# Exploring side-chain swaps in a minibinder against antibiotic biosynthesis monooxygenase

The target is antibiotic biosynthesis monooxygenase from Alphaproteobacteria.

Target sequence: MSGLVITVDFTIKPGCMSAFRQLMDANAIASCRDEPGCRRFDVLVPADDADRIFLYEIYDDRAAFEAHLKSPHFIRFDRDSADLVLDKRVAQFTLACEGSRT

Starting minibinder: GVNELIREAIRLLREAARRLEGEAAARARREVERLDEEEEERLIERAERLPPEERRRFRKKARYIIETYLKGEMSDEQIVRFMLRALRRLR

A model of the two together, with the target as the first chain:
Amino acid sequence: MSGLVITVDFTIKPGCMSAFRQLMDANAIASCRDEPGCRRFDVLVPADDADRIFLYEIYDDRAAFEAHLKSPHFIRFDRDSADLVLDKRVAQFTLACEGSRT
Amino acid sequence: GVNELIREAIRLLREAARRLEGEAAARARREVERLDEEEEERLIERAERLPPEERRRFRKKARYIIETYLKGEMSDEQIVRFMLRALRRLR
């Protein structure tokens, strides 16, 4: 089953990581809990950079991702985290192969 | 302008990178050393060619990094990481 993968690479302002993580973790949990089309939402900590967070997200399709962007938990996250973020880079992929199948 | 920001950024990168220690620092110092005068001019040209909105966002980000570092609110390691990441987006 194909899917839409979204990755996000954040650079967080100095001193803001704890606040950002609180907001981001809540958003990740709510996304998987409340969105039927969100298959996966991982929050990753790069091994060598204490000021970055990387997201790995899988949605059923573009409509599911668009629903995520309109969700109350995403809107709250986006609003409340805006001043904590120095840089955000988003990329999009088609899930071609998932090595761990059910 | 963006010219002056990039020149100041590279100057501060060189100063900060010299003070870093360790193996991760060695990689960062090598990347900063590759920012010679020729590469600096290429980065300035790339920044000047950015669409206006992207150029404004780059200037705002670079200014934030420089000002935060000069106020003592950003470490040498942080300015090297943050600014190298910002400059890579011009390449």
């Amino acid at each position: 089953m194909s899917g839409l993968v979204i990755t996000v690479d954040f650079t967080i302002k100095p001193g803001c990581m704890s606040a950002f993580r609180q907001l981001m973790d809540a958003n990740a949990i709510a996304s998987c809990r409340d969105e039927p089309g969100c298959r996966r939402f991982d929050v990753l900590v790069p091994a060598d950079d204490a000021d970055r967070i990387f997201l790995y997200e899988i949605y059923d399709d573009r409509a599911a991702f668009e629903a995520h962007l309109k969700s109350p938990h995403f809107i709250r996250f986006d609003r409340d985290s805006a001043d904590l973020v120095l840089d955000k880079r988003v990329a999009q992929f088609t899930l071609a192969c998932e090595g761990s199948r059910t | 302008g963006v010219n002056e920001l990039i020149r100041e950024a590279i100057r501060l990168l060189r100063e900060a990178a010299r003070r870093l220690e360790g193996e991760a620092a060695a990689r960062a110092r090598r990347e900063v050393e590759r920012l010679d005068e020729e590469e600096e001019e290429r980065l300035i040209e790339r920044a000047e060619r950015l669409p206006p909105e992207e150029r404004r966002r780059f200037r705002k980000k670079a200014r934030y990094i420089i000002e935060t570092y000069l106020k003592g609110e950003m470490s040498d390691e942080q300015i090297v990481r943050f600014m190298l990441r910002a400059l890579r987006r011009l390449r």

All structures and effects on binding here are computed estimates, untested by experiment.

## Arg27 to Tyr and Tyr64 to Trp

Once Arg27 to Tyr and Tyr64 to Trp are in the binder, predicted affinity is far lower, so the starting sequence remains the baseline for comparison. Tyr64, on helix 4, rests against the target's Lys13 and Leu86, while Arg27, on helix 2, makes no lasting contact. The new design cannot be placed reliably on the target. The larger tryptophan ring is the likelier cause, though paired swaps leave that uncertain.

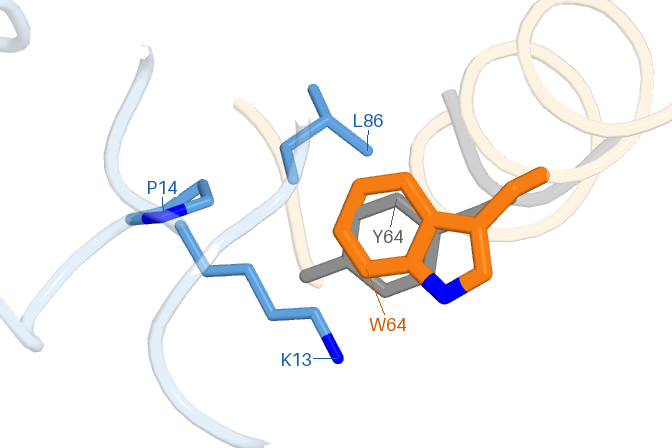
Tyr64 to Trp, with the old side chain in gray, the new one in orange, and target Lys13, Pro14 and Leu86 in blue. Throughout, dashed lines are the polar contacts of just the one model drawn; the text follows the consensus of the predictions, so the two can differ.

## Tyr64 to Asp and Gln78 to Arg

The model suggests that Tyr64 to Asp with Gln78 to Arg leaves affinity far lower than before. No dependable binding arrangement emerges. Gln78, on helix 5, only grazes the target's Pro14 and Asp51, so suspicion falls mainly on position 64, where a short, charged aspartate would be a poor substitute for a ring covering nonpolar surface.

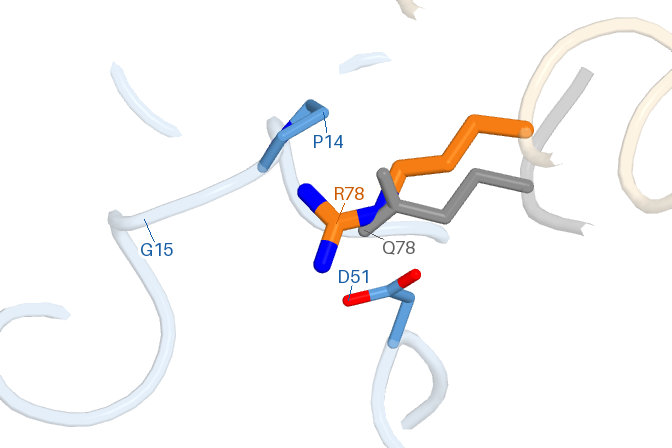
Gln78 to Arg beside target Pro14, Gly15 and Asp51.

## Ile65 to Leu and Arg89 to Leu

Should Ile65 and Arg89 both become Leu, recognition of the target is expected to deteriorate. In the baseline, Ile65 touches target Leu86, and the binder's Arg89 forms a salt bridge with target Asp87 while lying against the target's own Arg89. Losing that charge pair or changing the branching at position 65 could each matter, but the new complex is too uncertain to tell.

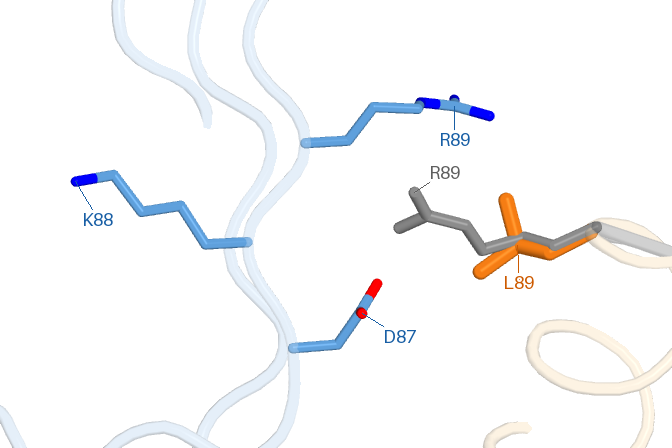
Binder Arg89 to Leu, overlaid on the earlier pose, with target Asp87, Lys88 and Arg89.

## Lys61 to Arg and Met74 to Ser

With Lys61 to Arg and Met74 to Ser in place, computed affinity is much lower. Lys61, on helix 4, lies across target Leu86 and Asp87 and pairs with the latter's charge, while the loop residue Met74 covers target Pro14. The design finds no convincing position. Since arginine keeps the charge, whereas serine gives up methionine's nonpolar reach, the loop swap seems the more damaging.

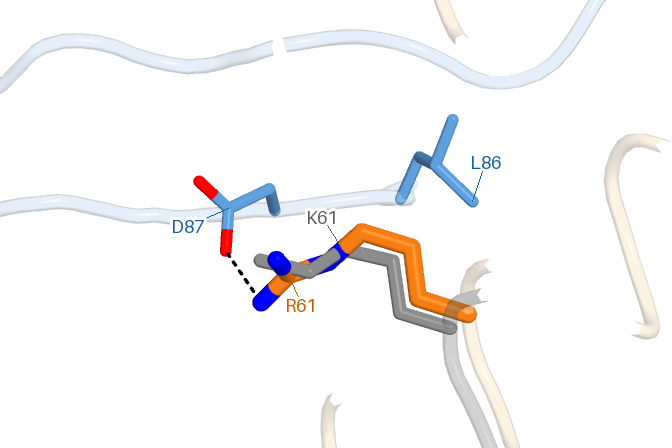
Lys61 to Arg near target Leu86 and Asp87.

## Tyr64 to Ile and Ile65 to Arg

According to the model, Tyr64 to Ile with Ile65 to Arg leaves affinity far below the baseline. Both original residues lean on Leu86, in a strand of the target. Removing a ring and introducing a charge probably spoils this hydrophobic patch, although there is no trustworthy structure to show how.

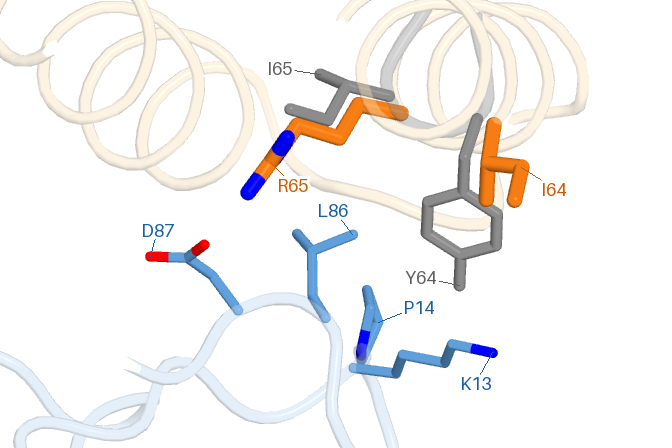
Tyr64 to Ile and Ile65 to Arg, overlaid on the earlier pose, with target Lys13, Pro14, Leu86 and Asp87.

## Gln78 to Val and Arg81 to Lys

Should Gln78 to Val and Arg81 to Lys be made, predicted recognition declines. Arg81, on helix 5, forms salt bridges with Asp49 and Asp51 in an acidic target loop. Lysine retains the charge but has less reach and fewer hydrogen-bonding options. The design's placement is unresolved, and valine, which suits helices poorly, may equally be responsible.

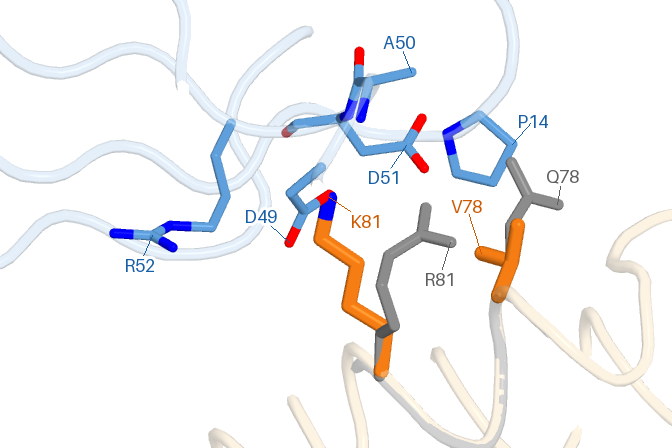
Arg81 to Lys and Gln78 to Val, overlaid on the earlier pose, near target Pro14, Asp49 and Asp51.

## Lys61 to Gly and Phe82 to Tyr

Once Lys61 to Gly and Phe82 to Tyr are in the sequence, modeled affinity drops steeply. Phe82, on helix 5, nestles among the target's Thr11, Pro14, Asp51 and Leu86, where an added hydroxyl might not fit. Glycine removes the side chain at 61 and may loosen helix 4. With no reliable complex, both explanations stay open.

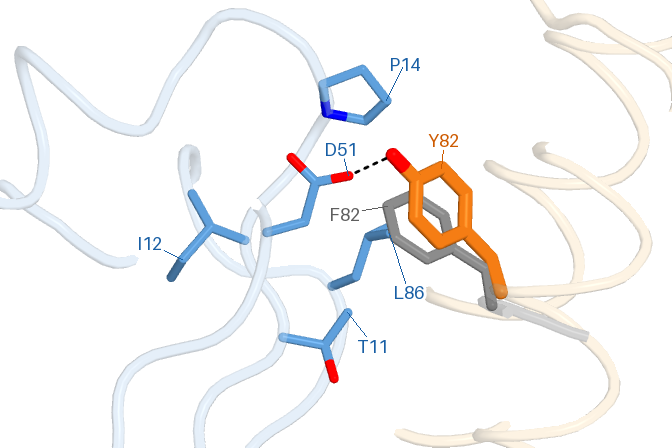
Phe82 to Tyr among target Thr11, Ile12, Pro14, Asp51 and Leu86.

## Arg57 to His and Arg88 to Ala

The model suggests that Arg57 to His with Arg88 to Ala leaves affinity higher than before, and this design becomes the baseline. Neither arginine holds a steady contact. Now His57, on helix 4, brushes target Asp87, and Ala88, on helix 5, brushes target Arg89. Such light touches hardly explain the gain. Trimming positive charge near the target's basic residues may help, but neither swap can take the credit alone.

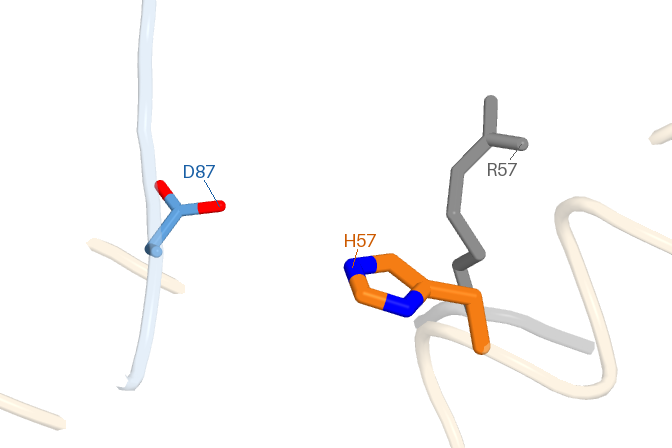
Arg57 to His next to target Asp87.

## Met74 to Ile

Should Met74 to Ile be made, recognition is predicted to deteriorate sharply. This swap alone leaves the binder without a credible position on the target. Isoleucine is also hydrophobic, so shape appears to matter: flexible, unbranched methionine may settle against target Pro14, or support its own loop, in a way a branched residue cannot.

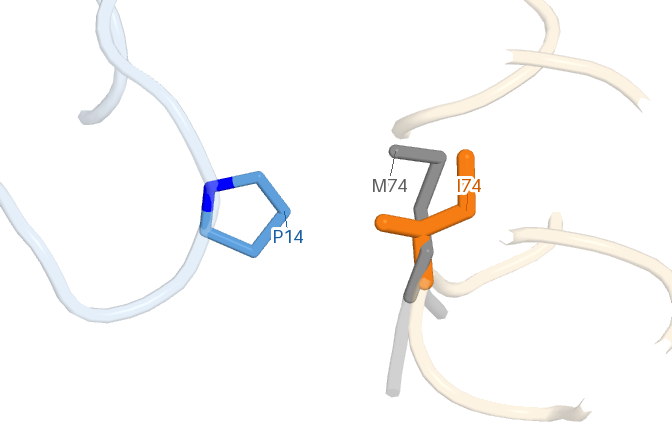
Met74 to Ile beside target Pro14.

## His57 to Arg and Arg81 to Tyr

Once His57 to Arg and Arg81 to Tyr are introduced, expected affinity is lower. The binder sits differently, with Arg57 bridging to target Asp9 but pressing against the like-charged target Arg52. Tyr81 makes no consistent contact, so the salt bridges to target Asp49 and Asp51 are gone. The new charge pair apparently fails to make up for them.

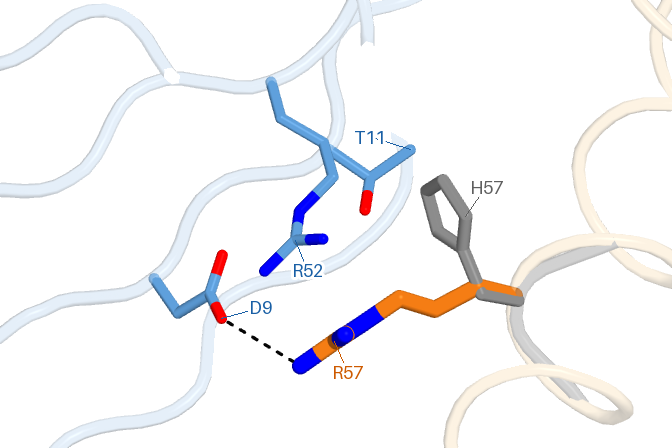
His57 to Arg, with the old binder overlaid on the new pose, near target Asp9, Thr11 and Arg52.

## Lys61 to Ser and Ile65 to Arg

Modeling indicates that Lys61 to Ser with Ile65 to Arg leaves affinity far lower. Both swaps replace side chains that rest on target Leu86, and no clear binding mode remains. Arg65 has now fared badly with different partner swaps, which suggests, without isolating it, that charge is unwelcome there.

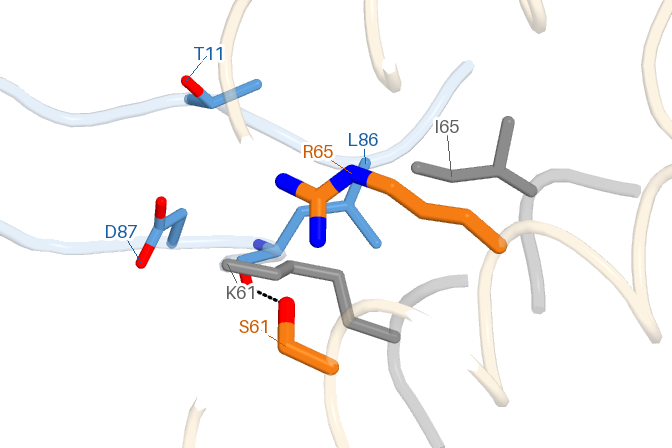
Lys61 to Ser and Ile65 to Arg with target Thr11, Leu86 and Asp87.

## Gln78 to Ile and Phe82 to Val

If Gln78 to Ile and Phe82 to Val are made, computed recognition weakens. In the current baseline, Gln78 hydrogen-bonds to target Asp51, whereas Ile78 has no stable partner. The binder shifts, and Val82 reaches only target Pro14, giving up Thr11, Asp51 and Leu86. Valine is probably too small to span the site, though the lost hydrogen bond may contribute.

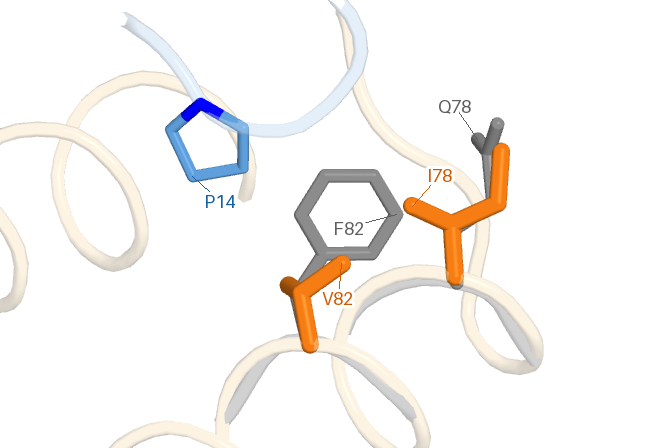
Phe82 to Val and Gln78 to Ile, with the old binder overlaid on the new pose, beside target Pro14.

## Lys61 to Asn

Once Lys61 to Asn is in the sequence, predicted affinity is higher, and the swap joins His57 and Ala88 in the baseline. Asparagine gives up the salt bridge to target Asp87, but stays against target Leu86 and hydrogen-bonds to its backbone. Meanwhile, His57 gains a hydrogen bond to Asp87. Exposed salt bridges often contribute little because water competes for both charges, which may be why this trade pays.

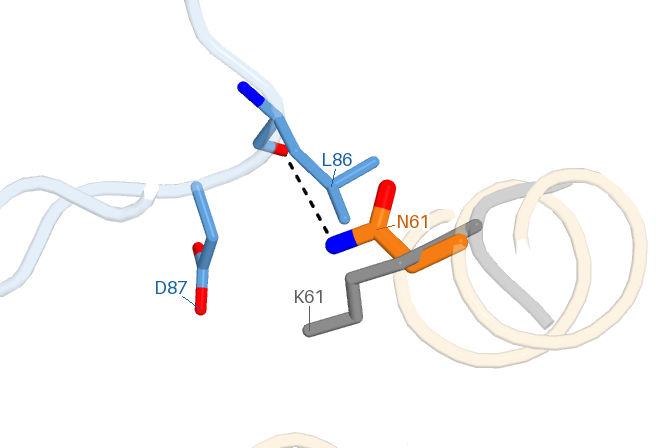
Lys61 to Asn alongside target Leu86 and Asp87.

## Tyr64 to Val

The model suggests that Tyr64 to Val leaves affinity far lower than before. The baseline tyrosine spreads over target Lys13, Pro14 and Leu86, and with valine the binder has no well-defined placement. This single swap shows the position's importance. Together with the Trp, Asp and Ile designs, it implies that tyrosine's particular size and shape matter more than hydrophobicity alone.

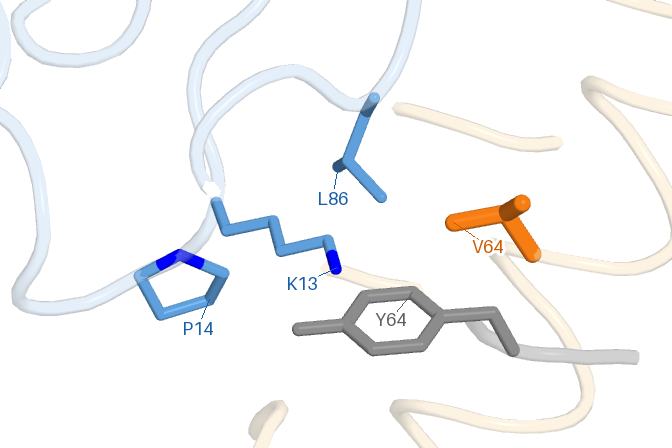
Tyr64 to Val facing target Lys13, Pro14 and Leu86.

## Asn61 to Lys and Arg81 to Lys

Should Asn61 and Arg81 both become Lys, recognition is expected to worsen. Lys81 preserves the bridges to target Asp49 and Asp51. Lys61 regains its bridge to target Asp87, but the backbone bond to Leu86 disappears, along with His57's hydrogen bond and Tyr64's contact with target Pro14. Binder Arg85 also trades packing on target Arg52 for target Arg89 and pairs with Asp87. Undoing the asparagine swap could account for the decline, despite the added salt bridges.

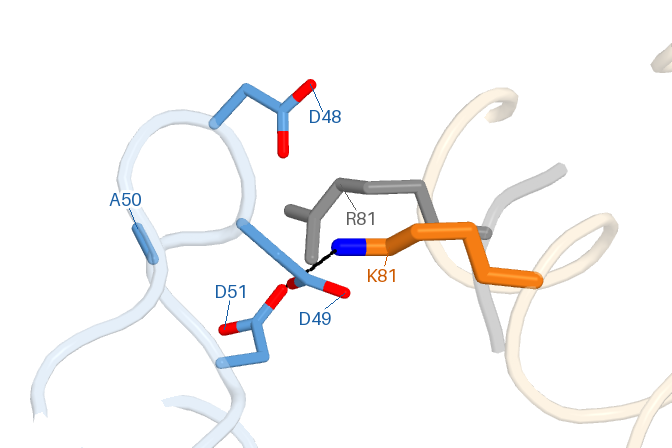
Arg81 to Lys near target Asp48, Asp49, Ala50 and Asp51.

## Gln78 to Phe and Arg85 to Thr

With Gln78 to Phe and Arg85 to Thr in the sequence, modeled affinity is much lower. Arg85, on helix 5, bridges to target Asp9 and hydrogen-bonds to Thr11, despite sitting close to the target's positive Arg52 and Arg89. Threonine lacks that length and charge, and phenylalanine cannot reproduce Gln78's bond to target Asp51. Either loss might explain why the design has no settled position.

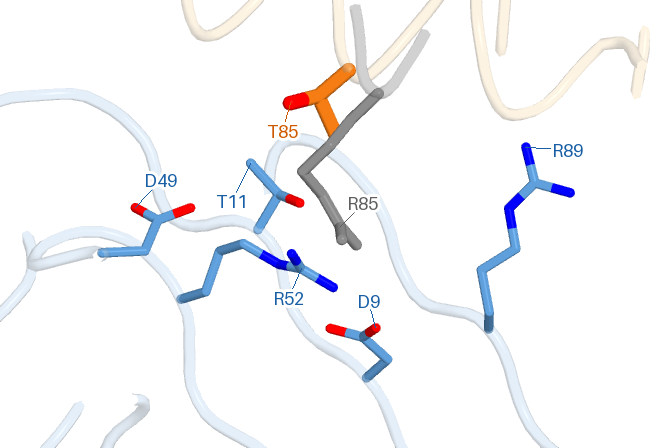
Arg85 to Thr amid target Asp9, Thr11, Asp49, Arg52 and Arg89.

## Glu33 to Arg and Asn61 to Ile

By the model's estimate, Glu33 to Arg with Asn61 to Ile leaves affinity higher, and both swaps enter the baseline. Isoleucine forgoes the backbone hydrogen bond but fits against both Leu86 and Asp87 of the target, plausibly extending the nonpolar patch formed by Tyr64 and Ile65. Position 33, on helix 2, has no persistent target contact either way, although an indirect contribution remains possible.

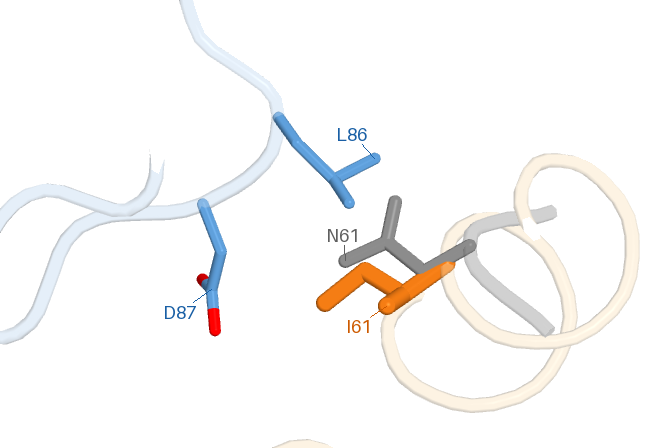
Asn61 to Ile next to target Leu86 and Asp87.

## Ala25 to Phe

Should Ala25 to Phe be made, recognition is predicted to continue essentially unaltered, and the baseline keeps alanine. Neither residue engages the target from this helix 2 position, so the added ring presumably has nothing to bind.

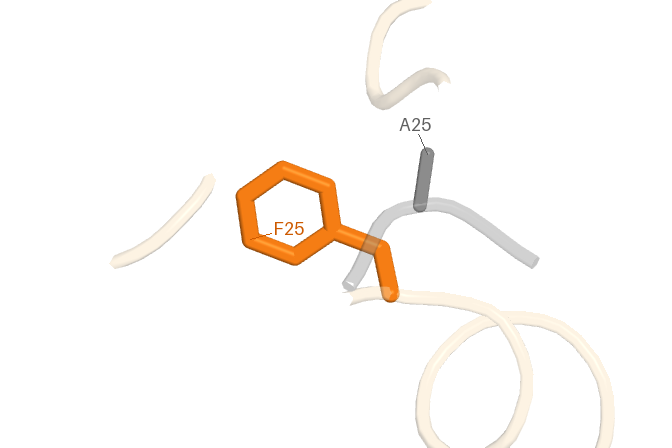
Ala25 to Phe, with no target residue near enough to draw.

## Met74 to Tyr

Once Met74 to Tyr is in the sequence, computed affinity is far lower, and methionine stays. The binder can no longer be positioned with confidence. A rigid ring seems no better than branched isoleucine at replacing methionine against target Pro14.

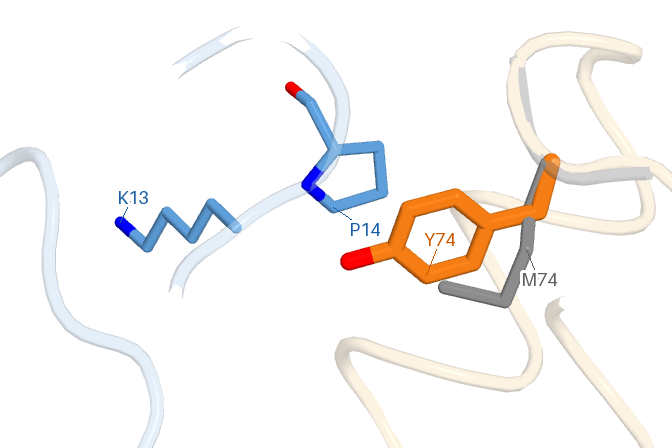
Met74 to Tyr, overlaid on the earlier pose, with target Lys13 and Pro14.

## What the predictions favor for this target

The best design carries Glu33 to Arg, Arg57 to His, Lys61 to Ile and Arg88 to Ala, and its predicted binding is far better than that of the start.

Final sequence: GVNELIREAIRLLREAARRLEGEAAARARREVRRLDEEEEERLIERAERLPPEERRHFRKIARYIIETYLKGEMSDEQIVRFMLRALARLR

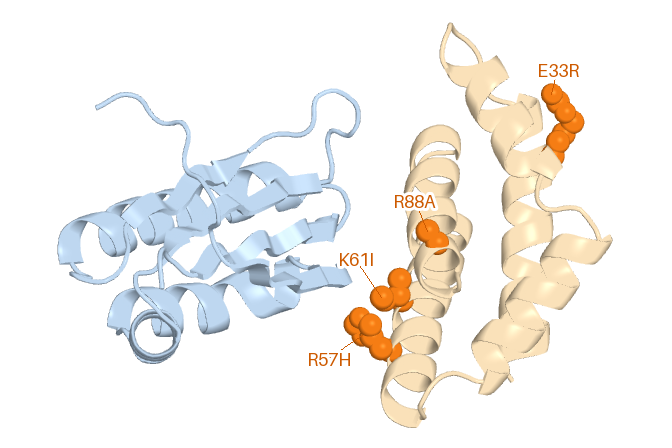
The whole final complex, with the target in pale blue, the binder in pale orange, and side chains that differ from the start as orange spheres.

The predictions favor a closely fitted, largely nonpolar cover over the target's Pro14 and Leu86, supplied by Tyr64, Ile65, a flexible Met74 and an aromatic Phe82. Single swaps give the clearest evidence for keeping Tyr64 and Met74. At position 61, they prefer a compact, uncharged residue that stays against Leu86: asparagine beats lysine, and isoleucine, tried alongside Arg33, does better still.

Around this core, they favor polar partners for the target's aspartates: binder Arg81 for Asp49 and Asp51, Arg85 for Asp9, and His57 and Arg89 for Asp87. Keeping Gln78 also looks prudent, although these preferences rest on paired swaps. They discourage reshaping positions 64, 74 or 82, placing charge at 64 or 65, and adding salt bridges at the expense of close packing and hydrogen bonds.